Interviewer: The target is a nuclear transport factor 2 family protein from Roseobacteraceae.

Target sequence: MTATLKDVIAEKSRQFEADFAAGDVAALVEGYYTADPVVIGQGIGTFTGPDGASAYFLGAVQDMKTAQLSTTSVQHEGSSAIETGRVVLTPRAGGAGDIHLAYVVVWQNGEDGWKVHMDYFMPAAA

Starting antibody Fv: VH: EVQLVESGGGLVQPGGSLRLSCAASGFTVSNAYLHWVRQAPGKGLEWVASIRPKEGKIYYADSVKGRFTISADTSKNTAYLQMNSLRAEDTAVYYCARSFRFLFPNTFWYWGQGTLVTVSS VL: DIQMTQSPSSLSASVGDRVTITCRASQSIGNSLAWYQQKPGKAPKLLIYSASILKSGVPSRFSGSRSGTDFTLTISSLQPEDFATYYCQQATLSYPLTFGQGTKVEIK

Modelled complex:
Amino acid sequence: MTATLKDVIAEKSRQFEADFAAGDVAALVEGYYTADPVVIGQGIGTFTGPDGASAYFLGAVQDMKTAQLSTTSVQHEGSSAIETGRVVLTPRAGGAGDIHLAYVVVWQNGEDGWKVHMDYFMPAAA
Amino acid sequence: EVQLVESGGGLVQPGGSLRLSCAASGFTVSNAYLHWVRQAPGKGLEWVASIRPKEGKIYYADSVKGRFTISADTSKNTAYLQMNSLRAEDTAVYYCARSFRFLFPNTFWYWGQGTLVTVSS
Amino acid sequence: DIQMTQSPSSLSASVGDRVTITCRASQSIGNSLAWYQQKPGKAPKLLIYSASILKSGVPSRFSGSRSGTDFTLTISSLQPEDFATYYCQQATLSYPLTFGQGTKVEIK
């Protein structure tokens, strides 16, 4: 049978990770987010639209070498889904240690397939 | 691998000037937020100044505003603190610190070893 | 300006004791608070960020918590290497950046 939504999210997460590690912010934003996303970092700010998301990730890839995404749960609701998960960020500069985030994202299934429309992330304990 | 090495401290008379340097390695100063934090002998930590080189933003503590200038030289990968009109109360160890640009921008993840400035006759 | 009031200014404790250090912000800072450890003759180092999250490599005997504008650093079982001065710092986007006055922890 065809891939499940969890399989689609996993594939998108692996592509996000590859684009992040390559510093390819244009590919990251186009491939992962809808055309009009909202990205919210607790204690950082709100970044809207593809330009807002790009501004955030241009900064992030300069500080961080890699990002590893892990899904905790997925709740599928028709053409939308809510994913909760975690990110492990590895700083480019040594001595900082890995940084852990938690996230809640809203996926939408549109003309270009499943993409993240809302992304809220926050600091988390390991 | 990340290192911040301060230099330029020393003994100076009141009213004098010094320039502190913070030589960075393991990262590019234009891609970081850099800070000066000082500590008078036997006293606590006091934030002095911050620079966000890419955004062109600079911030100073009121106690040093108008007398100190923070800057960054991307070609030398070095931040500076130009200290003019020095006073006895400026006597301290001066630390250079770094935060991330887009995660915890005012949390000091990396610190140099410090350089001592003594303002005395 | 956001003032950080830290207490106590010093304390003495034995190895194995539970140590509690408090820090109060003069206004709401959310979870934007860091804790630093400074050993004599050394630069400070980050222990805890976002009020309660341990930096990688920090021993699990350290913990941070928040209740409103009150923040607590706890060492559950004091070790000889924990002799140091501890500082809280408000890490908001509100300048000036400010530290608590520090708490010197001495081992009996």

Designer: All structures and binding outcomes here are computational predictions, and none has been measured.

Interviewer: Numbering each chain sequentially, what happens with heavy-chain Asn31→Ser + Phe102→Trp + light-chain Ser56→Gln?

Designer: Predicted affinity is essentially unchanged, so the start remains the working design. In CDR-H3, Trp102 keeps phenylalanine's contacts with target Tyr56 and Gly59 and adds Ala60, Asp63 and Met64. Ser31 still meets target Gln62, and Gln56 adds a hydrogen bond to the target's Asp98 backbone. The extra contacts bring no net gain.

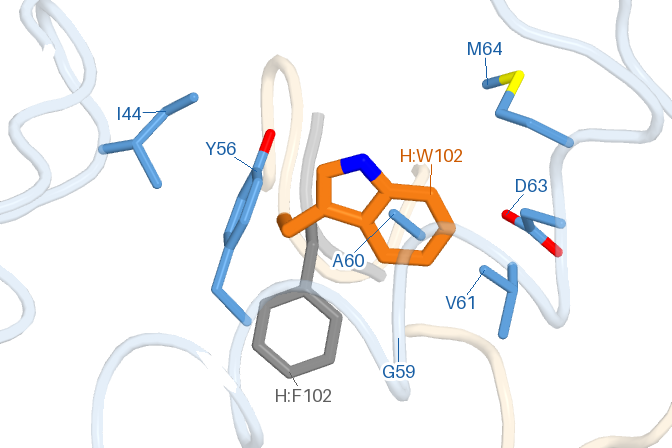
Heavy-chain Phe102→Trp, old side chain gray and new orange, with target residues including Tyr56, Gly59 and Asp63 in blue. In every panel, a dashed line is a polar contact in that particular model; the text follows the consensus of the predictions, so the two can differ.

Interviewer: And heavy-chain Asn31→Ser + Arg101→Lys + Phe102→Gly?

Designer: This mutant underperforms in silico. Lys101 adds a hydrogen bond to target Gln62, but Ser31 now only grazes that residue. Gly102 bonds to target Asp63 through the backbone, yet has no ring to lay against Tyr56 and Gly59, plausibly the main cost.

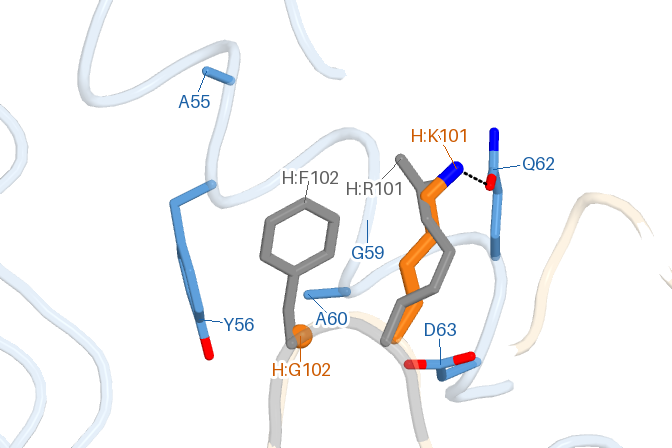
Heavy-chain Arg101→Lys + Phe102→Gly near target Tyr56, Gly59, Gln62 and Asp63.

Interviewer: What about heavy-chain Asn31→His + Trp109→Ile + light-chain Ile53→Trp?

Designer: Predicted affinity decreases sharply, and no reliable binding arrangement emerges. Trp109 normally covers target Ala96 and Ile99, while Ile53 in CDR-L2 meets Pro123 and Ala124. Shrinking one and enlarging the other could spoil both fits, though the histidine beside target Gln62 might also contribute.

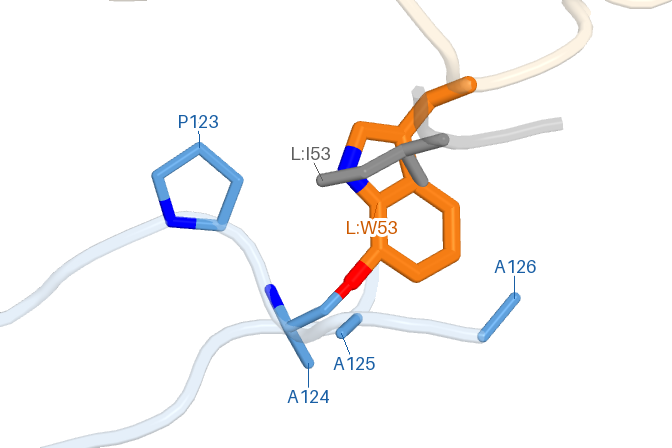
Light-chain Ile53→Trp beside target Pro123 and Ala124.

Interviewer: How does heavy-chain Phe100→Leu + Arg101→Lys + light-chain Tyr49→Arg fare?

Designer: It underperforms badly in silico, with its placement uncertain. The swaps remove the Phe100 ring from target Asp63, Met64 and Ile99, and put a charge where framework Tyr49 brushes target Ile99 and His100. Either could be costly near hydrophobic residues.

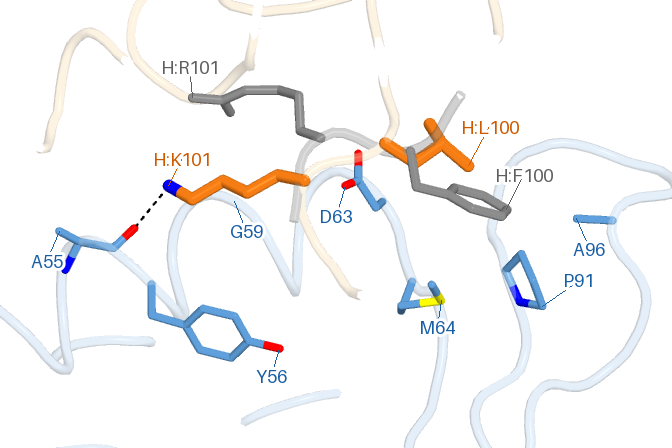
Heavy-chain Phe100→Leu + Arg101→Lys near target Gly59, Asp63 and Met64.

Interviewer: Take heavy-chain Trp109→Arg + Tyr110→Gln + light-chain Leu93→Arg.

Designer: The decrease in predicted affinity is large. The antibody shifts, and Arg109 forms a salt bridge with target Asp24. Both aromatic contacts with target Ala96 vanish, as do the light chain's contacts with Ile44, Gly95 and Pro123. One new charge pair apparently cannot replace that much fitted surface.

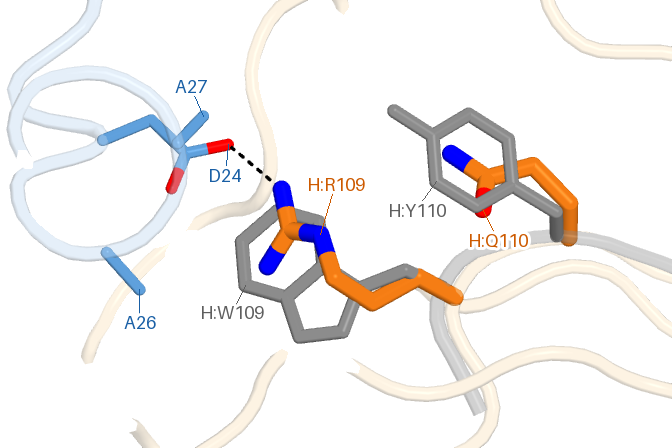
Heavy-chain Trp109→Arg + Tyr110→Gln near target Asp24, Ala26 and Ala27, with the old binder laid onto the new pose.

Interviewer: What does heavy-chain Phe100→His do alone?

Designer: It sharply decreases predicted affinity, leaving no dependable model of the complex. Histidine is still a flat ring, but smaller and more polar, so target Met64 and Ile99 probably need a more hydrophobic partner.

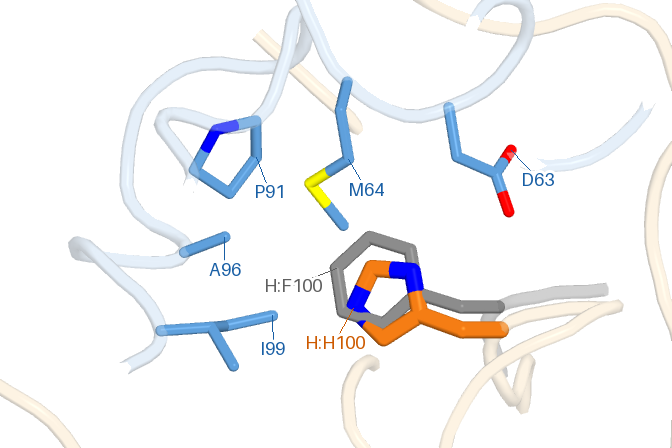
Heavy-chain Phe100→His among target Asp63, Met64 and Ile99.

Interviewer: And heavy-chain Phe100→Asp + Phe104→Tyr + light-chain Ile53→Tyr?

Designer: The mutant heavily underperforms in silico and cannot be placed with confidence. Aspartate would bring negative charge beside target Asp63, a likely clash. However, the other swaps both alter residues touching target Pro123, so the blame may be shared.

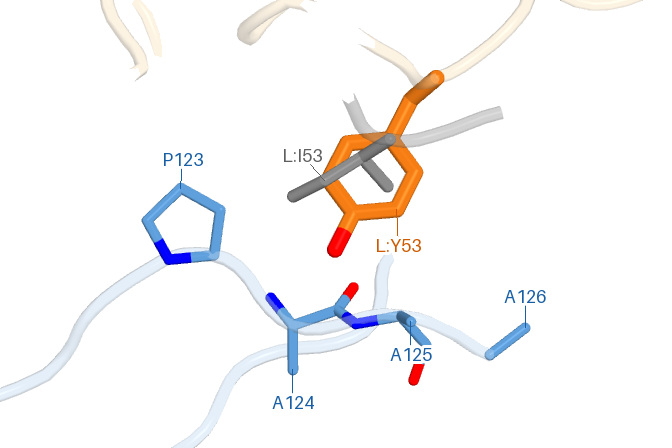
Light-chain Ile53→Tyr beside target Pro123 and Ala124.

Interviewer: How about heavy-chain Leu103→Gln + light-chain Tyr49→Arg + Ser50→Asn?

Designer: Predicted affinity decreases steeply, and the docking is unresolved. Leu103 normally rests against Leu101 on a target strand, where a polar amide seems ill suited. Arg49 and Asn50 also change the surface facing target Ile99 and Pro123, so no swap is singled out.

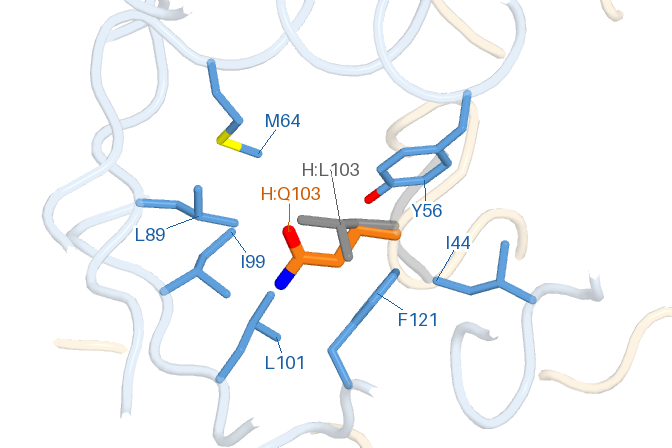
Heavy-chain Leu103→Gln near target Leu89, Leu101 and Phe121, with the mutant laid onto the earlier design's pose.

Interviewer: What comes of heavy-chain Arg101→Gln?

Designer: It outperforms in silico and becomes the working design. Gln101 preserves the backbone hydrogen bond to target Asp63 and also nestles against that residue. Arginine made no salt bridge there, so a shorter, neutral side chain may fit the helix better at little cost.

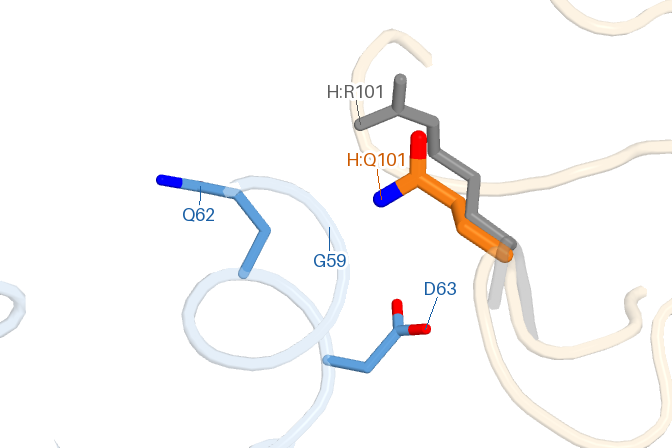
Heavy-chain Arg101→Gln beside target Gly59, Gln62 and Asp63.

Interviewer: From there, heavy-chain Gln101→Arg + Phe102→Tyr + Trp109→Phe?

Designer: Predicted affinity decreases. Arg101 undoes the previous gain. In the working design, Phe102 reaches target Ala60, Asp63, Met64 and Leu89; tyrosine gives those up while picking up Phe47. The smaller Phe109 only skims target Ala96 and Ile99. All three may contribute.

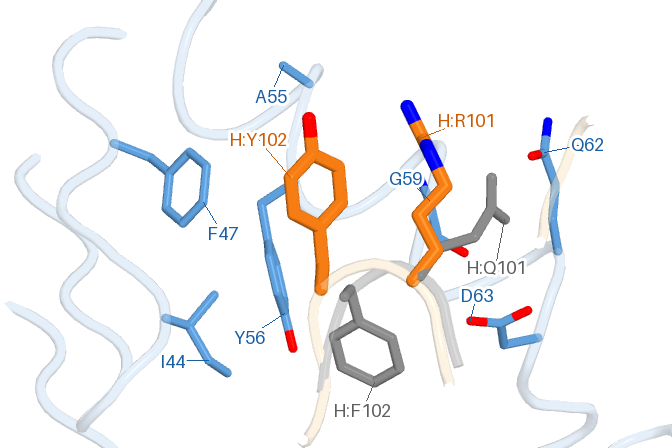
Heavy-chain Gln101→Arg + Phe102→Tyr near target Phe47, Tyr56 and Asp63.

Interviewer: What about heavy-chain Phe100→Tyr?

Designer: It performs about equally in silico and is not kept. Tyrosine retains target Asp63, Met64 and Ile99, though contact with Pro91 and two hydrogen bonds to the neighboring target loop are lost. Set beside histidine, this suggests the six-membered ring is what matters.

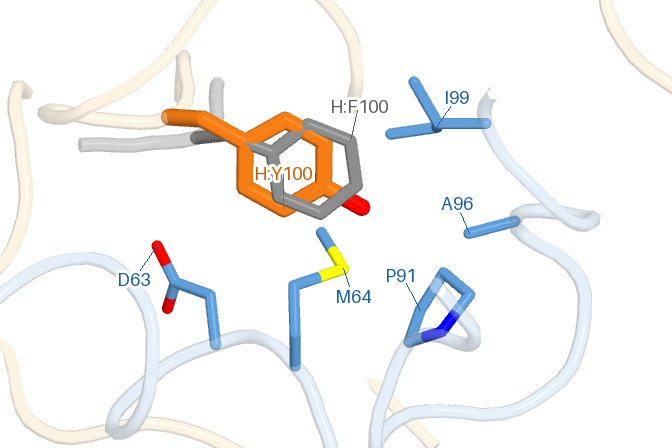
Heavy-chain Phe100→Tyr among target Asp63, Met64, Pro91 and Ile99.

Interviewer: And heavy-chain Arg98→Lys + Pro105→His + light-chain Ser32→Glu?

Designer: Predicted affinity increases, and all three enter the working design. Surprisingly, Lys98 forfeits the salt bridge with target Asp63. His105 makes faint new contact with target Ile44, and Glu32 with Gln42 and Gly43. Heavy-chain Phe102 and Tyr110 gain hydrogen bonds involving the backbone, to target Tyr56 and Gly94 respectively. The loop may settle better, but no swap can claim the credit.

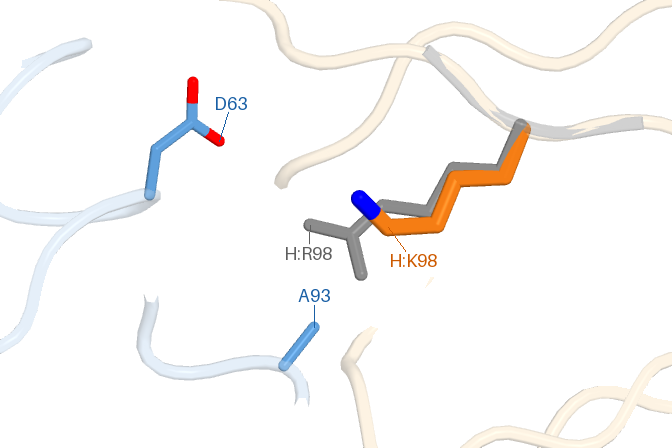
Heavy-chain Arg98→Lys with target Asp63 and Ala93.

Interviewer: How does heavy-chain Gln101→Lys compare?

Designer: It underperforms in silico. Lysine keeps the contacts with target Gly59 and Asp63 but loses the hydrogen bond glutamine now makes to Gln62. As with arginine, a long, positive side chain seems less suitable than the neutral amide.

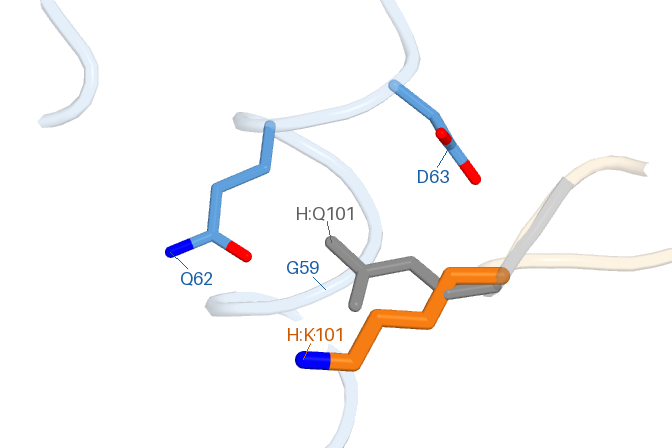
Heavy-chain Gln101→Lys beside target Gly59, Gln62 and Asp63.

Interviewer: Consider heavy-chain Phe100→Leu + Tyr110→Ile + light-chain Ser50→Trp.

Designer: Predicted affinity decreases greatly. Leu100 no longer reaches target Pro91 or Ile99, and Ile110 loses tyrosine's hydrogen bonds to the backbone of Ala93, Gly94 and Ala96. Trp50 adds target Gln42, and heavy-chain Lys98 pairs with Asp63, but these apparently cannot offset the two missing rings.

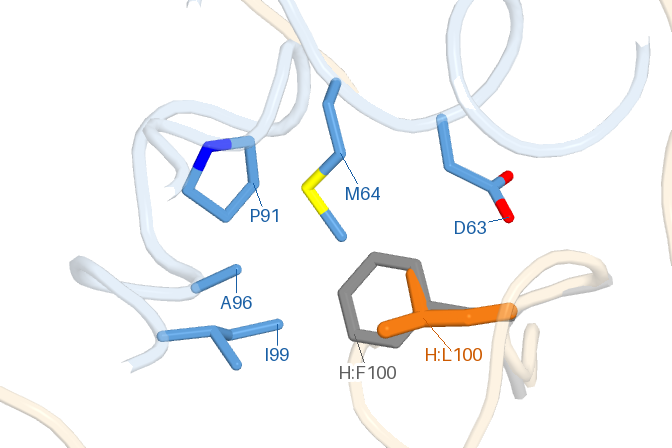
Heavy-chain Phe100→Leu among target Asp63, Met64, Pro91 and Ile99.

Interviewer: What happens with heavy-chain Ser30→Arg + Arg52→Lys + Lys98→Arg?

Designer: This mutant outperforms in silico and becomes the working design. Arg98 restores the salt bridge with target Asp63, while Arg30 and Lys52 make no lasting target contact. Heavy-chain Phe102 trades packing against target Tyr56 for Ile99 and Leu101. The salt bridge is a plausible cause, but is not isolated.

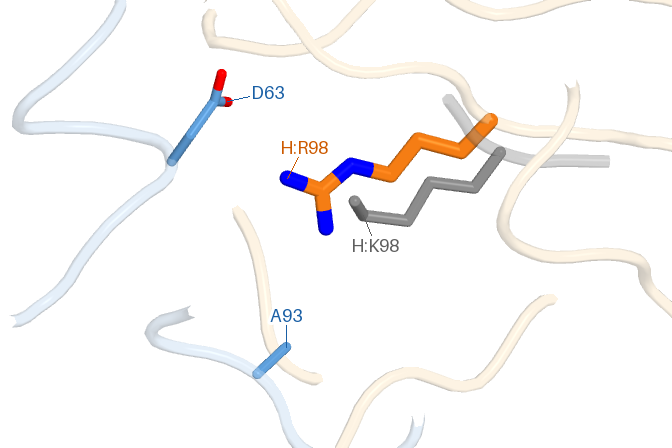
Heavy-chain Lys98→Arg with target Asp63 and Ala93.

Interviewer: Which design is best overall?

Designer: That one, which far outperforms the start in silico and has a confidently predicted interface. It carries heavy-chain Ser30→Arg + Arg52→Lys + Arg101→Gln + Pro105→His + light-chain Ser32→Glu.

Final sequence: VH: EVQLVESGGGLVQPGGSLRLSCAASGFTVRNAYLHWVRQAPGKGLEWVASIKPKEGKIYYADSVKGRFTISADTSKNTAYLQMNSLRAEDTAVYYCARSFQFLFHNTFWYWGQGTLVTVSS VL: DIQMTQSPSSLSASVGDRVTITCRASQSIGNELAWYQQKPGKAPKLLIYSASILKSGVPSRFSGSRSGTDFTLTISSLQPEDFATYYCQQATLSYPLTFGQGTKVEIK

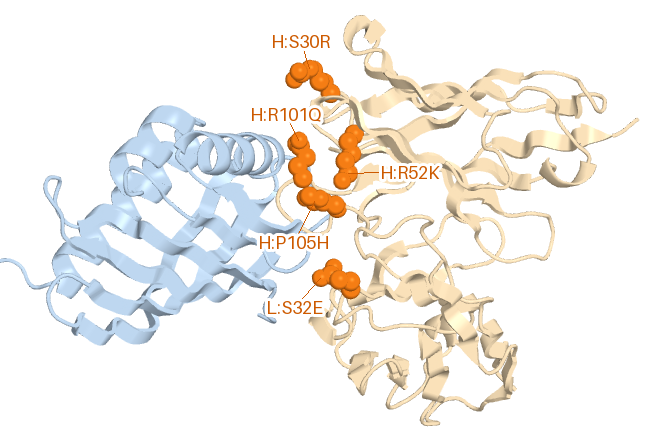
The final complex, target pale blue and binder pale orange, with side chains that differ from the start as orange spheres.

Interviewer: What does this target want from a binder?

Designer: The predictions favor a largely hydrophobic CDR-H3. Heavy-chain position 100 wants phenylalanine or tyrosine against target Met64 and Ile99, and 101 favors glutamine beside Gln62 and Asp63. Heavy-chain Phe102 and Leu103 cover the patch around target Leu101, and Arg98 pairs with Asp63, although one gain came without that bridge.

Combined swaps suggest, less firmly, keeping heavy-chain Trp109 and Tyr110 near the target's Ala96 loop, and light-chain Ser50 and Ile53 against Pro123. The predictions most clearly disfavor histidine at heavy-chain 100 and lysine or arginine at 101. More broadly, they argue against trading the interface's aromatic rings for smaller or charged side chains.